Designing a minibinder against an archaeal SRP19

An isoleucine stood out on one helix of the target, offering a hydrophobic foothold in a site rich in arginine and lysine. The target was the signal recognition particle 19 kDa protein, SRP19, from an unclassified Candidatus Bathyarchaeota, and the binder was a helical protein of 82 residues. All structures and binding effects here were predicted by a model, and none was measured in an experiment.

Target sequence: MRKRKGMCVVWPVYFDLNESRKLRRVPKELAITSPKLEEICRALDILGLRYEVVSGAAHPSRHWEKTGYLLVEKREPKEQLMRKIASLLKRIKARARRKV

Starting binder: QFSLEDALDILAKRLKKRYSKKAVKDMRKEFKKILKREQKGEIDYDAFNSQMLKFLIKKQGMSKKEAEKVVDAFWDAMIDAQ

A model of the two together, with the target as the first chain:
Amino acid sequence: MRKRKGMCVVWPVYFDLNESRKLRRVPKELAITSPKLEEICRALDILGLRYEVVSGAAHPSRHWEKTGYLLVEKREPKEQLMRKIASLLKRIKARARRKV
Amino acid sequence: QFSLEDALDILAKRLKKRYSKKAVKDMRKEFKKILKREQKGEIDYDAFNSQMLKFLIKKQGMSKKEAEKVVDAFWDAMIDAQ
């Protein structure tokens, strides 16, 4: 995993309802099932946040899952950033389900 | 890239089904004003929602529940504009 100055690493597992607090970085109320990198990118685009996509990478604690991750420009505490993303991500996921 | 103006157009069309032309115009103006306060084009989700709710309740006279539905509609329009 590469570190970049002024950037915060964001993994899909951070928002996963089915993960323990060791990996999930938001409360269950803000988590979703099976968060996808593309959905997180949509949330970031809507919020106007700058980011880079790092494809094909796996979180060390989930080395078998190559979800990729995001490097997001950090202008606020990481906790606040995670909550912003999670809130919008949950809405994006809910709207996608309604089209089934 | 989506456009904020496209999202606001979508929202305005949806709001006009319930609110007067003047009310919708006033809401659109205030939403743009709040967004201009955000740093460098970024939206602070919680701060924006708080400011929108305050405006809708205090200046538009909405109940908290009604105002929350309008805030929800704004985010739905933003998603749909993508």

That isoleucine, target I46, lay against W75, M78 and I79 on the binder's fourth helix. The same helix paired D72, D76 and D80 with the arginine patch formed by target R91 and R95. Farther along the site, binder I43 and Y45 rested on target L47, while binder E42 and D44 formed salt bridges with target R75 and K84, respectively. Each mutant was made from the best design so far, called the working design, and compared with it.

1. S50A+A73V was predicted to bind better and became the working design. Neither position, in the binder's third and fourth helices, touched the target steadily before or after. Some contacts elsewhere even disappeared, including the salt bridge from binder D76 to target R91, so the contacts did not explain the gain.

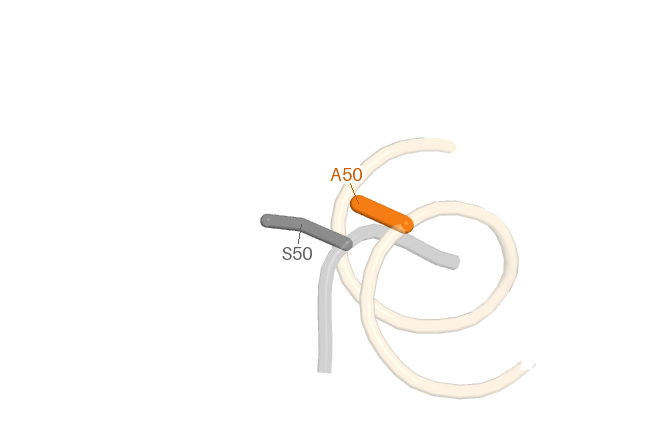
S50A is shown with the old side chain gray and the new one orange; target residues, blue in the close-ups, are too distant to appear here. Throughout, dashed lines are the polar contacts of just the one model drawn; the text counts only contacts that most of the models share.

2. With D44A+D72M, predicted binding was worse. Binder loop position 44 lost its contact with target K84, and M72 lay against target R91 where aspartate had formed a salt bridge. The binder shifted, and its I43 left target L47. Removing acids may have been costly on so basic a surface.

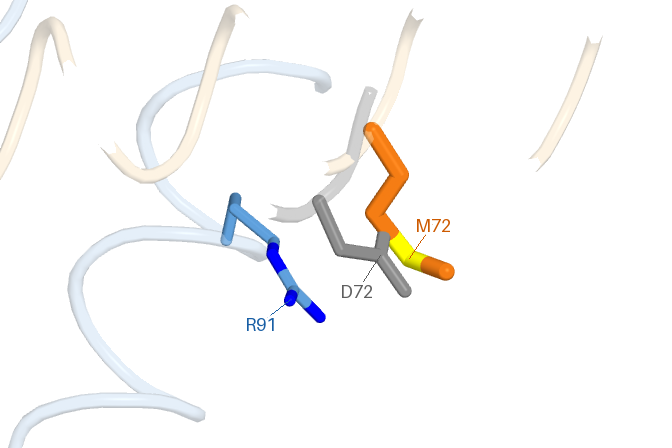
D72M is shown beside target R91.

3. D72N+I79L+D80E was predicted to bind far worse. In the working design, binder D72 had paired with target R91 and binder D80 with target R95 and K99, while binder I79 nestled against target R91, I92 and R95. The mutant could not be placed reliably, so the cost of these seemingly mild fourth-helix substitutions could not be traced.

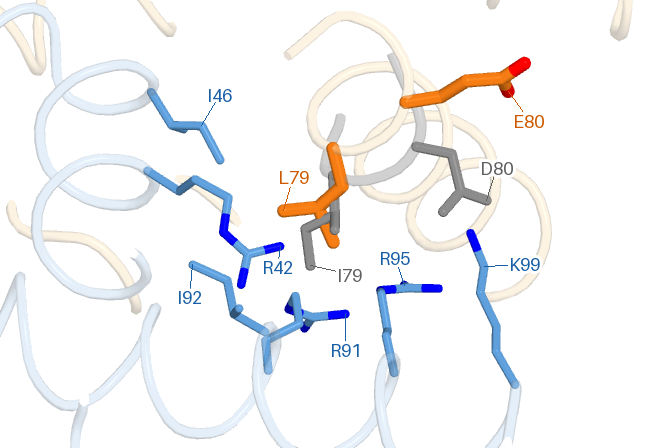
I79L+D80E is shown with target R42, I46, R91, I92, R95 and K99.

4. I43Y+M78V was predicted to bind better, and both substitutions were carried forward. In the binder's loop, I43 had made a backbone hydrogen bond with target L47. Y43 instead hydrogen-bonded to the backbone of target I46, covered target L47 and G48, and bonded through its own backbone to target R75. Binder V78 stayed on target I46, and binder D46 gained a salt bridge with target K84. Tyrosine's ring and hydroxyl plausibly suited this mix of nonpolar surface and exposed backbone, though valine may have contributed.

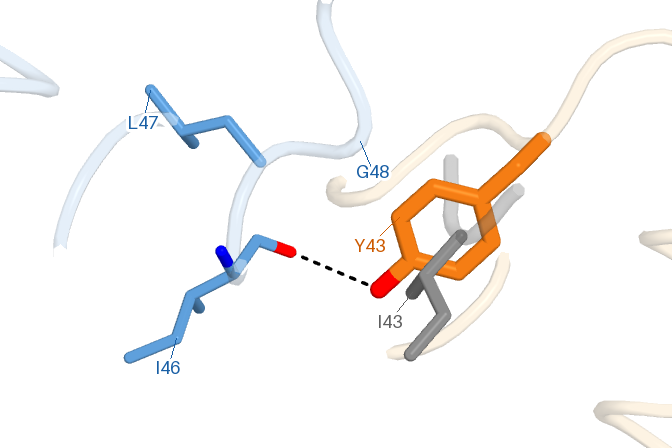
I43Y is shown with target I46, L47 and G48, the old binder overlaid on the new pose.

5. For Y45E+I79Y, the prediction was far worse binding. Y45, in the binder's third helix, had covered target I46 and L47, and binder I79 had sat among target I46, R91, I92 and R95. No trustworthy complex emerged. A charge on the hydrophobic patch, a bulky ring in isoleucine's place, or both could have been responsible.

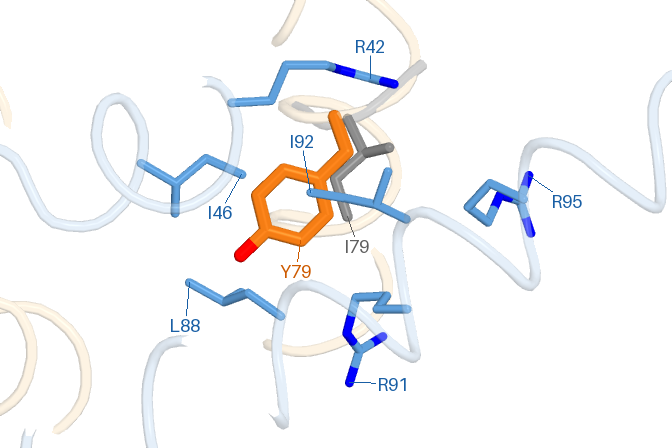
I79Y is overlaid on the earlier pose among target R42, I46, L88, R91, I92 and R95.

6. Y43D+V78M was predicted to bind far worse, and its position on the target was uncertain. Methionine had already been accommodated at binder position 78, so suspicion fell on the aspartate, a short, charged replacement for the ring that had covered target L47 and G48.

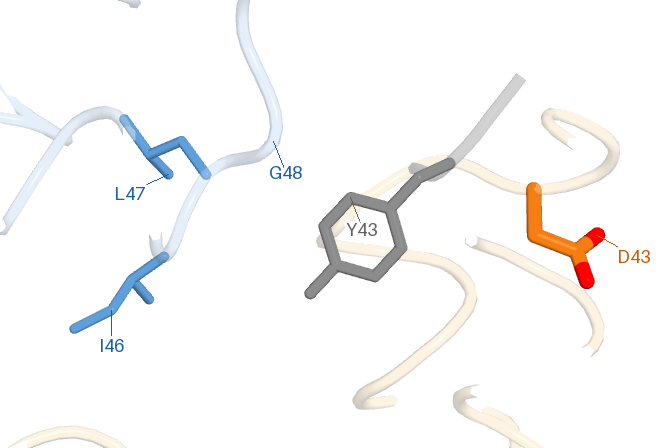
Y43D is overlaid on the earlier pose beside target I46, L47 and G48.

7. Predicted binding was much worse with F2E+D76A. Near the binder's N terminus, F2 had leaned on target I46, whereas glutamate found no lasting partner. Binder D76 had formed salt bridges with target R91 and R95, whereas alanine only grazed R95. Either the hydrophobic or the electrostatic loss could have mattered.

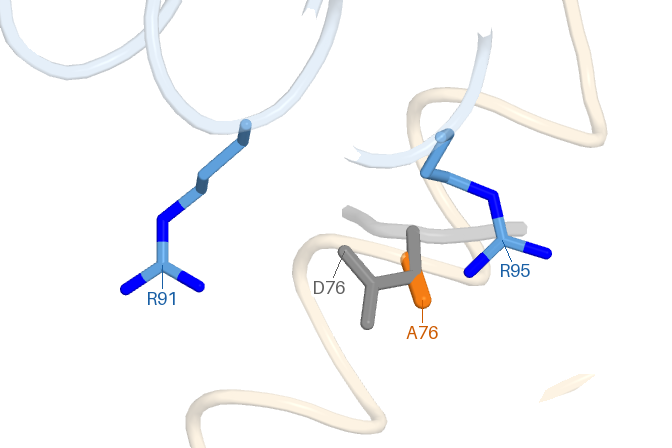
D76A is shown with target R91 and R95.

8. Q1H+K36E was predicted to bind worse. The binder's first residue gave up its backbone hydrogen bond with target D45 and kept only a faint contact. Position 36, in the second helix, had no steady partner with either charge. The salt bridge from binder E42 to target R75 also disappeared, but neither substitution could be singled out.

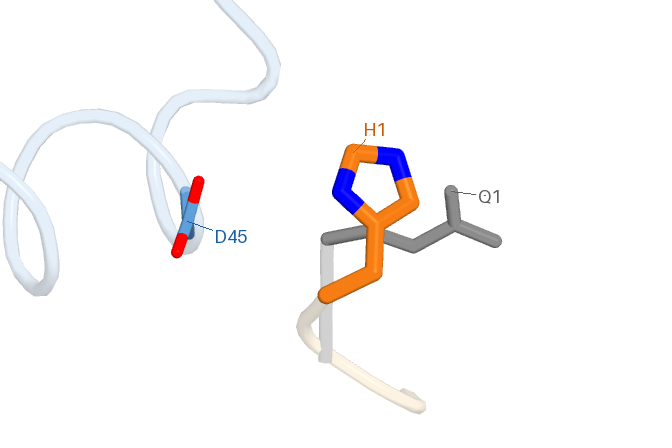
Q1H is shown beside target D45.

9. The mutant Y43F+Q82F was predicted to bind worse. In a shifted pose, binder F43 still touched target L47 and its backbone bonded to target K84, but the hydrogen bond to target I46 was gone. At the binder's C terminus, F82 lay on target D45 and I46, without glutamine's hydrogen bonds to target R42. The polar groups removed may have been worth more than the new packing.

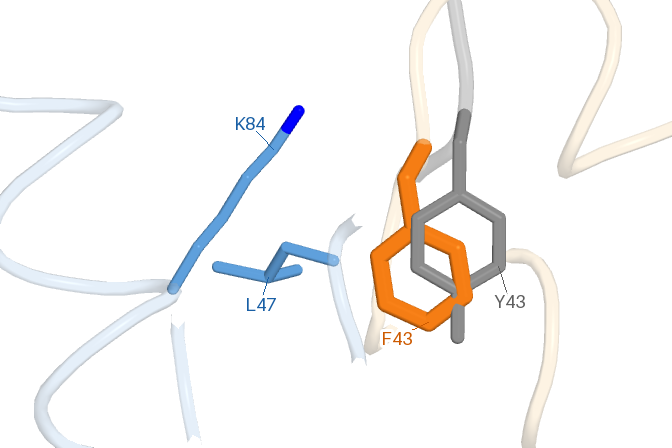
Y43F is shown with target L47 and K84, the old binder overlaid on the new pose.

10. Y43W+D46Q gave worse predicted binding. The binder moved, and its larger ring settled against target L47, K84 and L88, without tyrosine's hydrogen bond to target I46. In the third helix, binder Q46 lost the salt bridge to target K84, while also removing a charge that had sat near target E76. Broader packing and less repulsion apparently did not cover the losses.

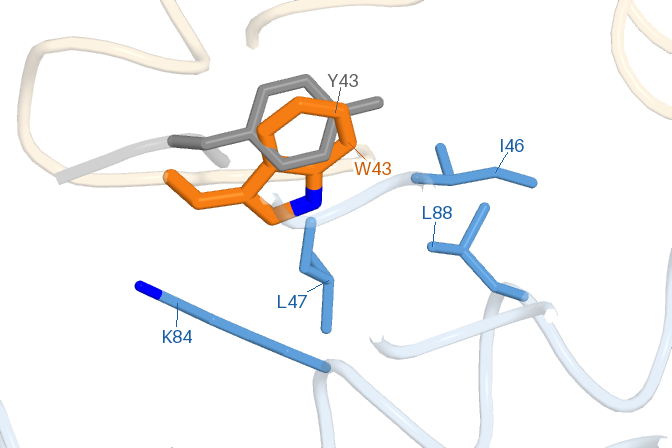
Y43W is shown with target I46, L47, K84 and L88, the old binder overlaid on the new pose.

11. W75L+Q82D was predicted to bind far worse. Locally, both looked reasonable: binder L75 reached target I46, L88 and R91, and binder D82 traded glutamine's hydrogen bonds to target R42 for a salt bridge. However, binder F2 and V78 both came off target I46, and poorer coverage of that isoleucine may have contributed.

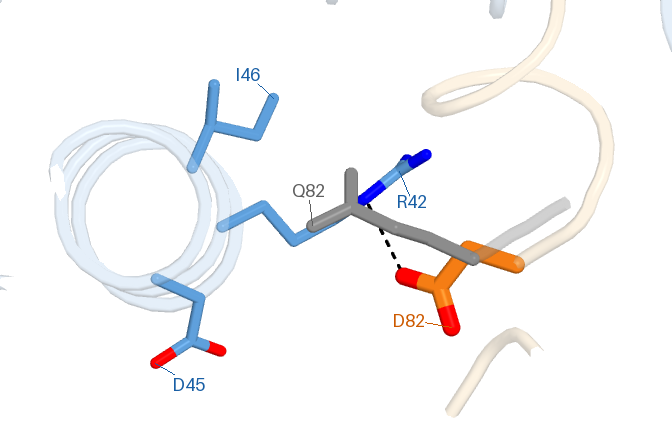
Q82D is shown with target R42, D45 and I46.

12. With Y43I+F48M, the binder was predicted to bind far worse. Isoleucine at loop position 43 kept none of tyrosine's steady contacts, and neighboring E42 lost its salt bridge with target R75. Binder position 48, in the third helix, stayed off the target, so any effect there was presumably indirect.

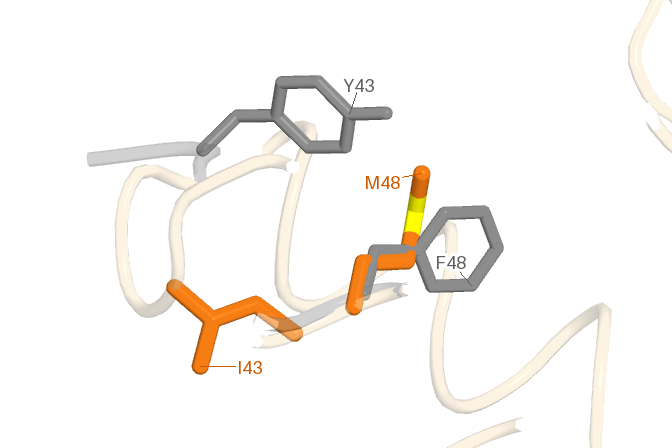
Y43I+F48M is shown with the old binder overlaid on the new pose and no target residue near enough to draw.

13. S3N+Y43I+W75I was predicted to bind worse. Binder position 3 had no stable contact either way, and I43 again failed to engage the target. Binder W75 had rested on target I46, whereas the smaller I75 merely brushed target L88 and R91. The result was consistent with a benefit from large rings at one or both positions.

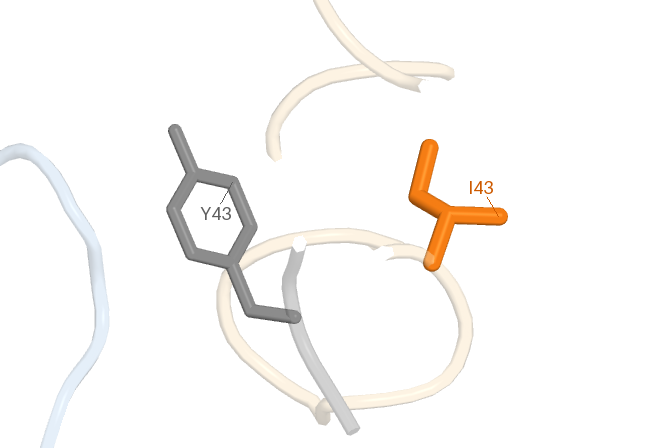
Y43I is shown with the old binder overlaid on the new pose and no target residue in range.

14. For E42D+I79Q, modelled binding was far worse, and no dependable arrangement was found. One substitution shortened the binder loop's acid that had reached target R75. The other put a polar amide where isoleucine had met target I46 and I92. Alongside the leucine and tyrosine mutants, this suggested that position 79 depended on both shape and hydrophobicity, though it had not been changed alone.

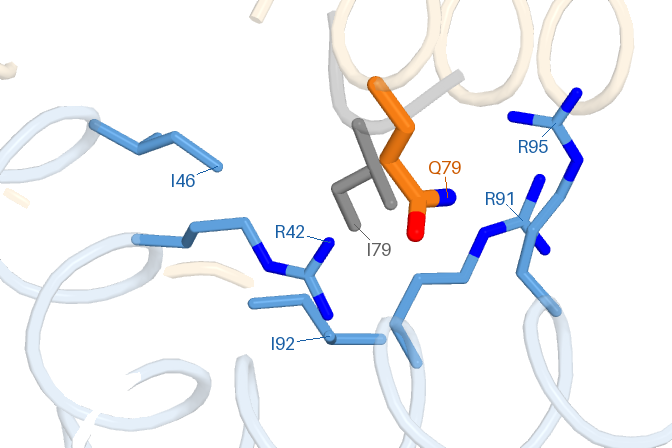
I79Q is shown with target R42, I46, R91, I92 and R95.

15. Q1H+E38F+A47E was predicted to bind far better and became the working design. In the binder's second helix, E38 had made no steady contact, but F38 pressed against target L47 and K84, with a backbone hydrogen bond to K84. The pose shifted, bringing binder Q39 onto target I46 and L47 and separating binder E42 from target R75. Binder H1 hardly reached target D45, and binder E47 had no lasting partner. The ring, well suited to leucine and to lysine's hydrocarbon stem, was the likeliest contributor, although it was not tested separately.

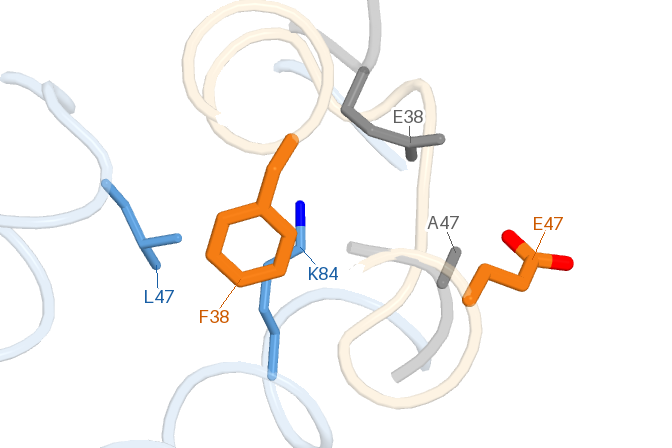
E38F+A47E is shown with target L47 and K84, the old binder overlaid on the new pose.

16. R14K+Q39I was predicted to bind far worse. In the binder's first helix, lysine remained a positive charge near target R95. In the second, I39 still touched target L47 but lost glutamine's hydrogen bonds with target I46 and R75, and binder G41 and D44 let go of target Q80. Packing alone seemed insufficient at position 39.

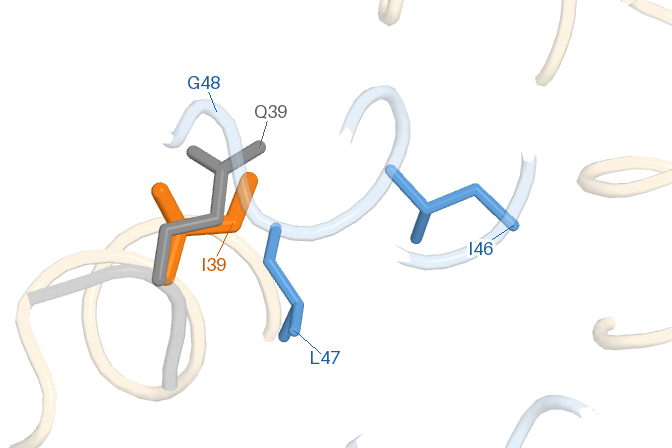
Q39I is shown with target I46, L47 and G48.

17. Predicted binding was worse for Q39R+D80E. Binder R39 preserved glutamine's contacts and also reached target G48 and the backbone of target D45. Binder E80, despite keeping its charge, lost aspartate's salt bridges with target R95 and K99, and the binder's loop left target Q80. Those losses may have outweighed whatever arginine added.

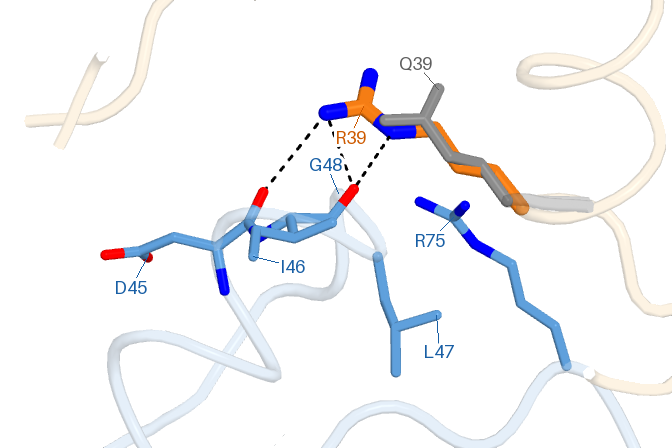
Q39R is shown with target D45, I46, L47, G48 and R75.

18. F2Q+D44I was predicted to bind much worse. Binder F2 had covered target D45 and I46, while glutamine held neither. Binder I44 still touched target Q80, but the backbone hydrogen bond from binder G41 to that residue was lost. As with F2E, replacing the ring with a polar side chain probably left the target's isoleucine less well covered.

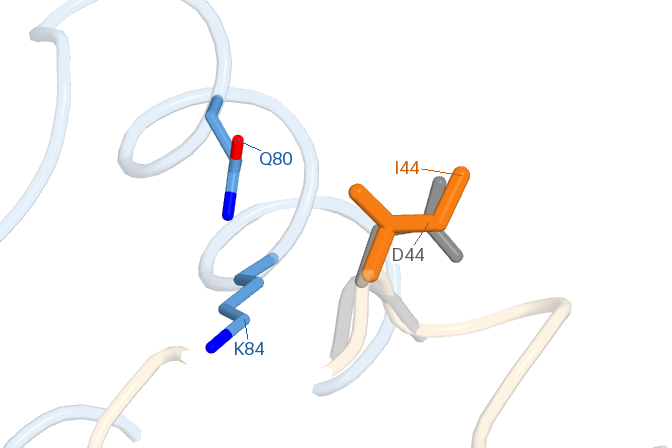
D44I is shown with target Q80 and K84.

The best design overall was mutant 15, which was predicted to bind far better than the start and had a confidently modelled interface. It carried Q1H+E38F+I43Y+A47E+S50A+A73V+M78V.

Final binder: HFSLEDALDILAKRLKKRYSKKAVKDMRKEFKKILKRFQKGEYDYDEFNAQMLKFLIKKQGMSKKEAEKVVDVFWDAVIDAQ

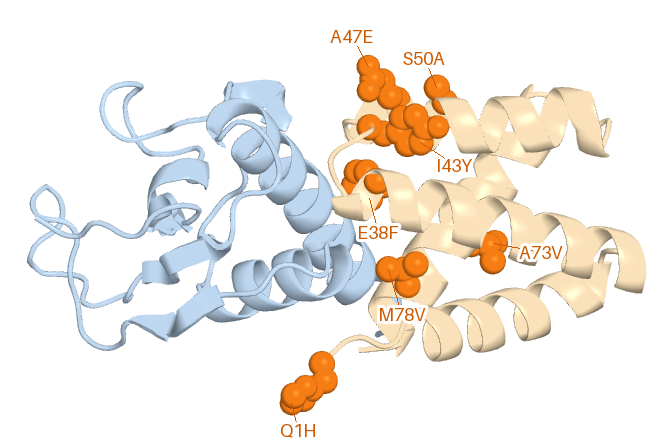
The final complex is shown with the target pale blue, the binder pale orange and the side chains that differ from the start as orange spheres.

What, then, did this target want? Because substitutions always came in groups, the preferences at single positions remained inferences. The predictions favored a hydrophobic center, with binder F2 and V78 on target I46, binder F38 on target L47 and K84, binder Y45 and W75 on target L88, and binder I79 against target I92 and its neighboring arginines.

Around that center, they favored hydrogen-bonding side chains, with binder Q39 reaching the backbone of target I46 and binder Q82 holding target R42. Tyrosine was preferred at binder position 43, though in the final pose it kept only a backbone bond to target K84. Aspartates at binder positions 72, 76 and 80 matched the basic stretch of target R91, R95, R98 and K99.

The predictions argued against polar replacements for the binder's interface rings, against disturbing its I79, and against neutralizing or lengthening those aspartates. They favored covering the target's isoleucine and leucines while keeping the surrounding hydrogen bonds and salt bridges within reach.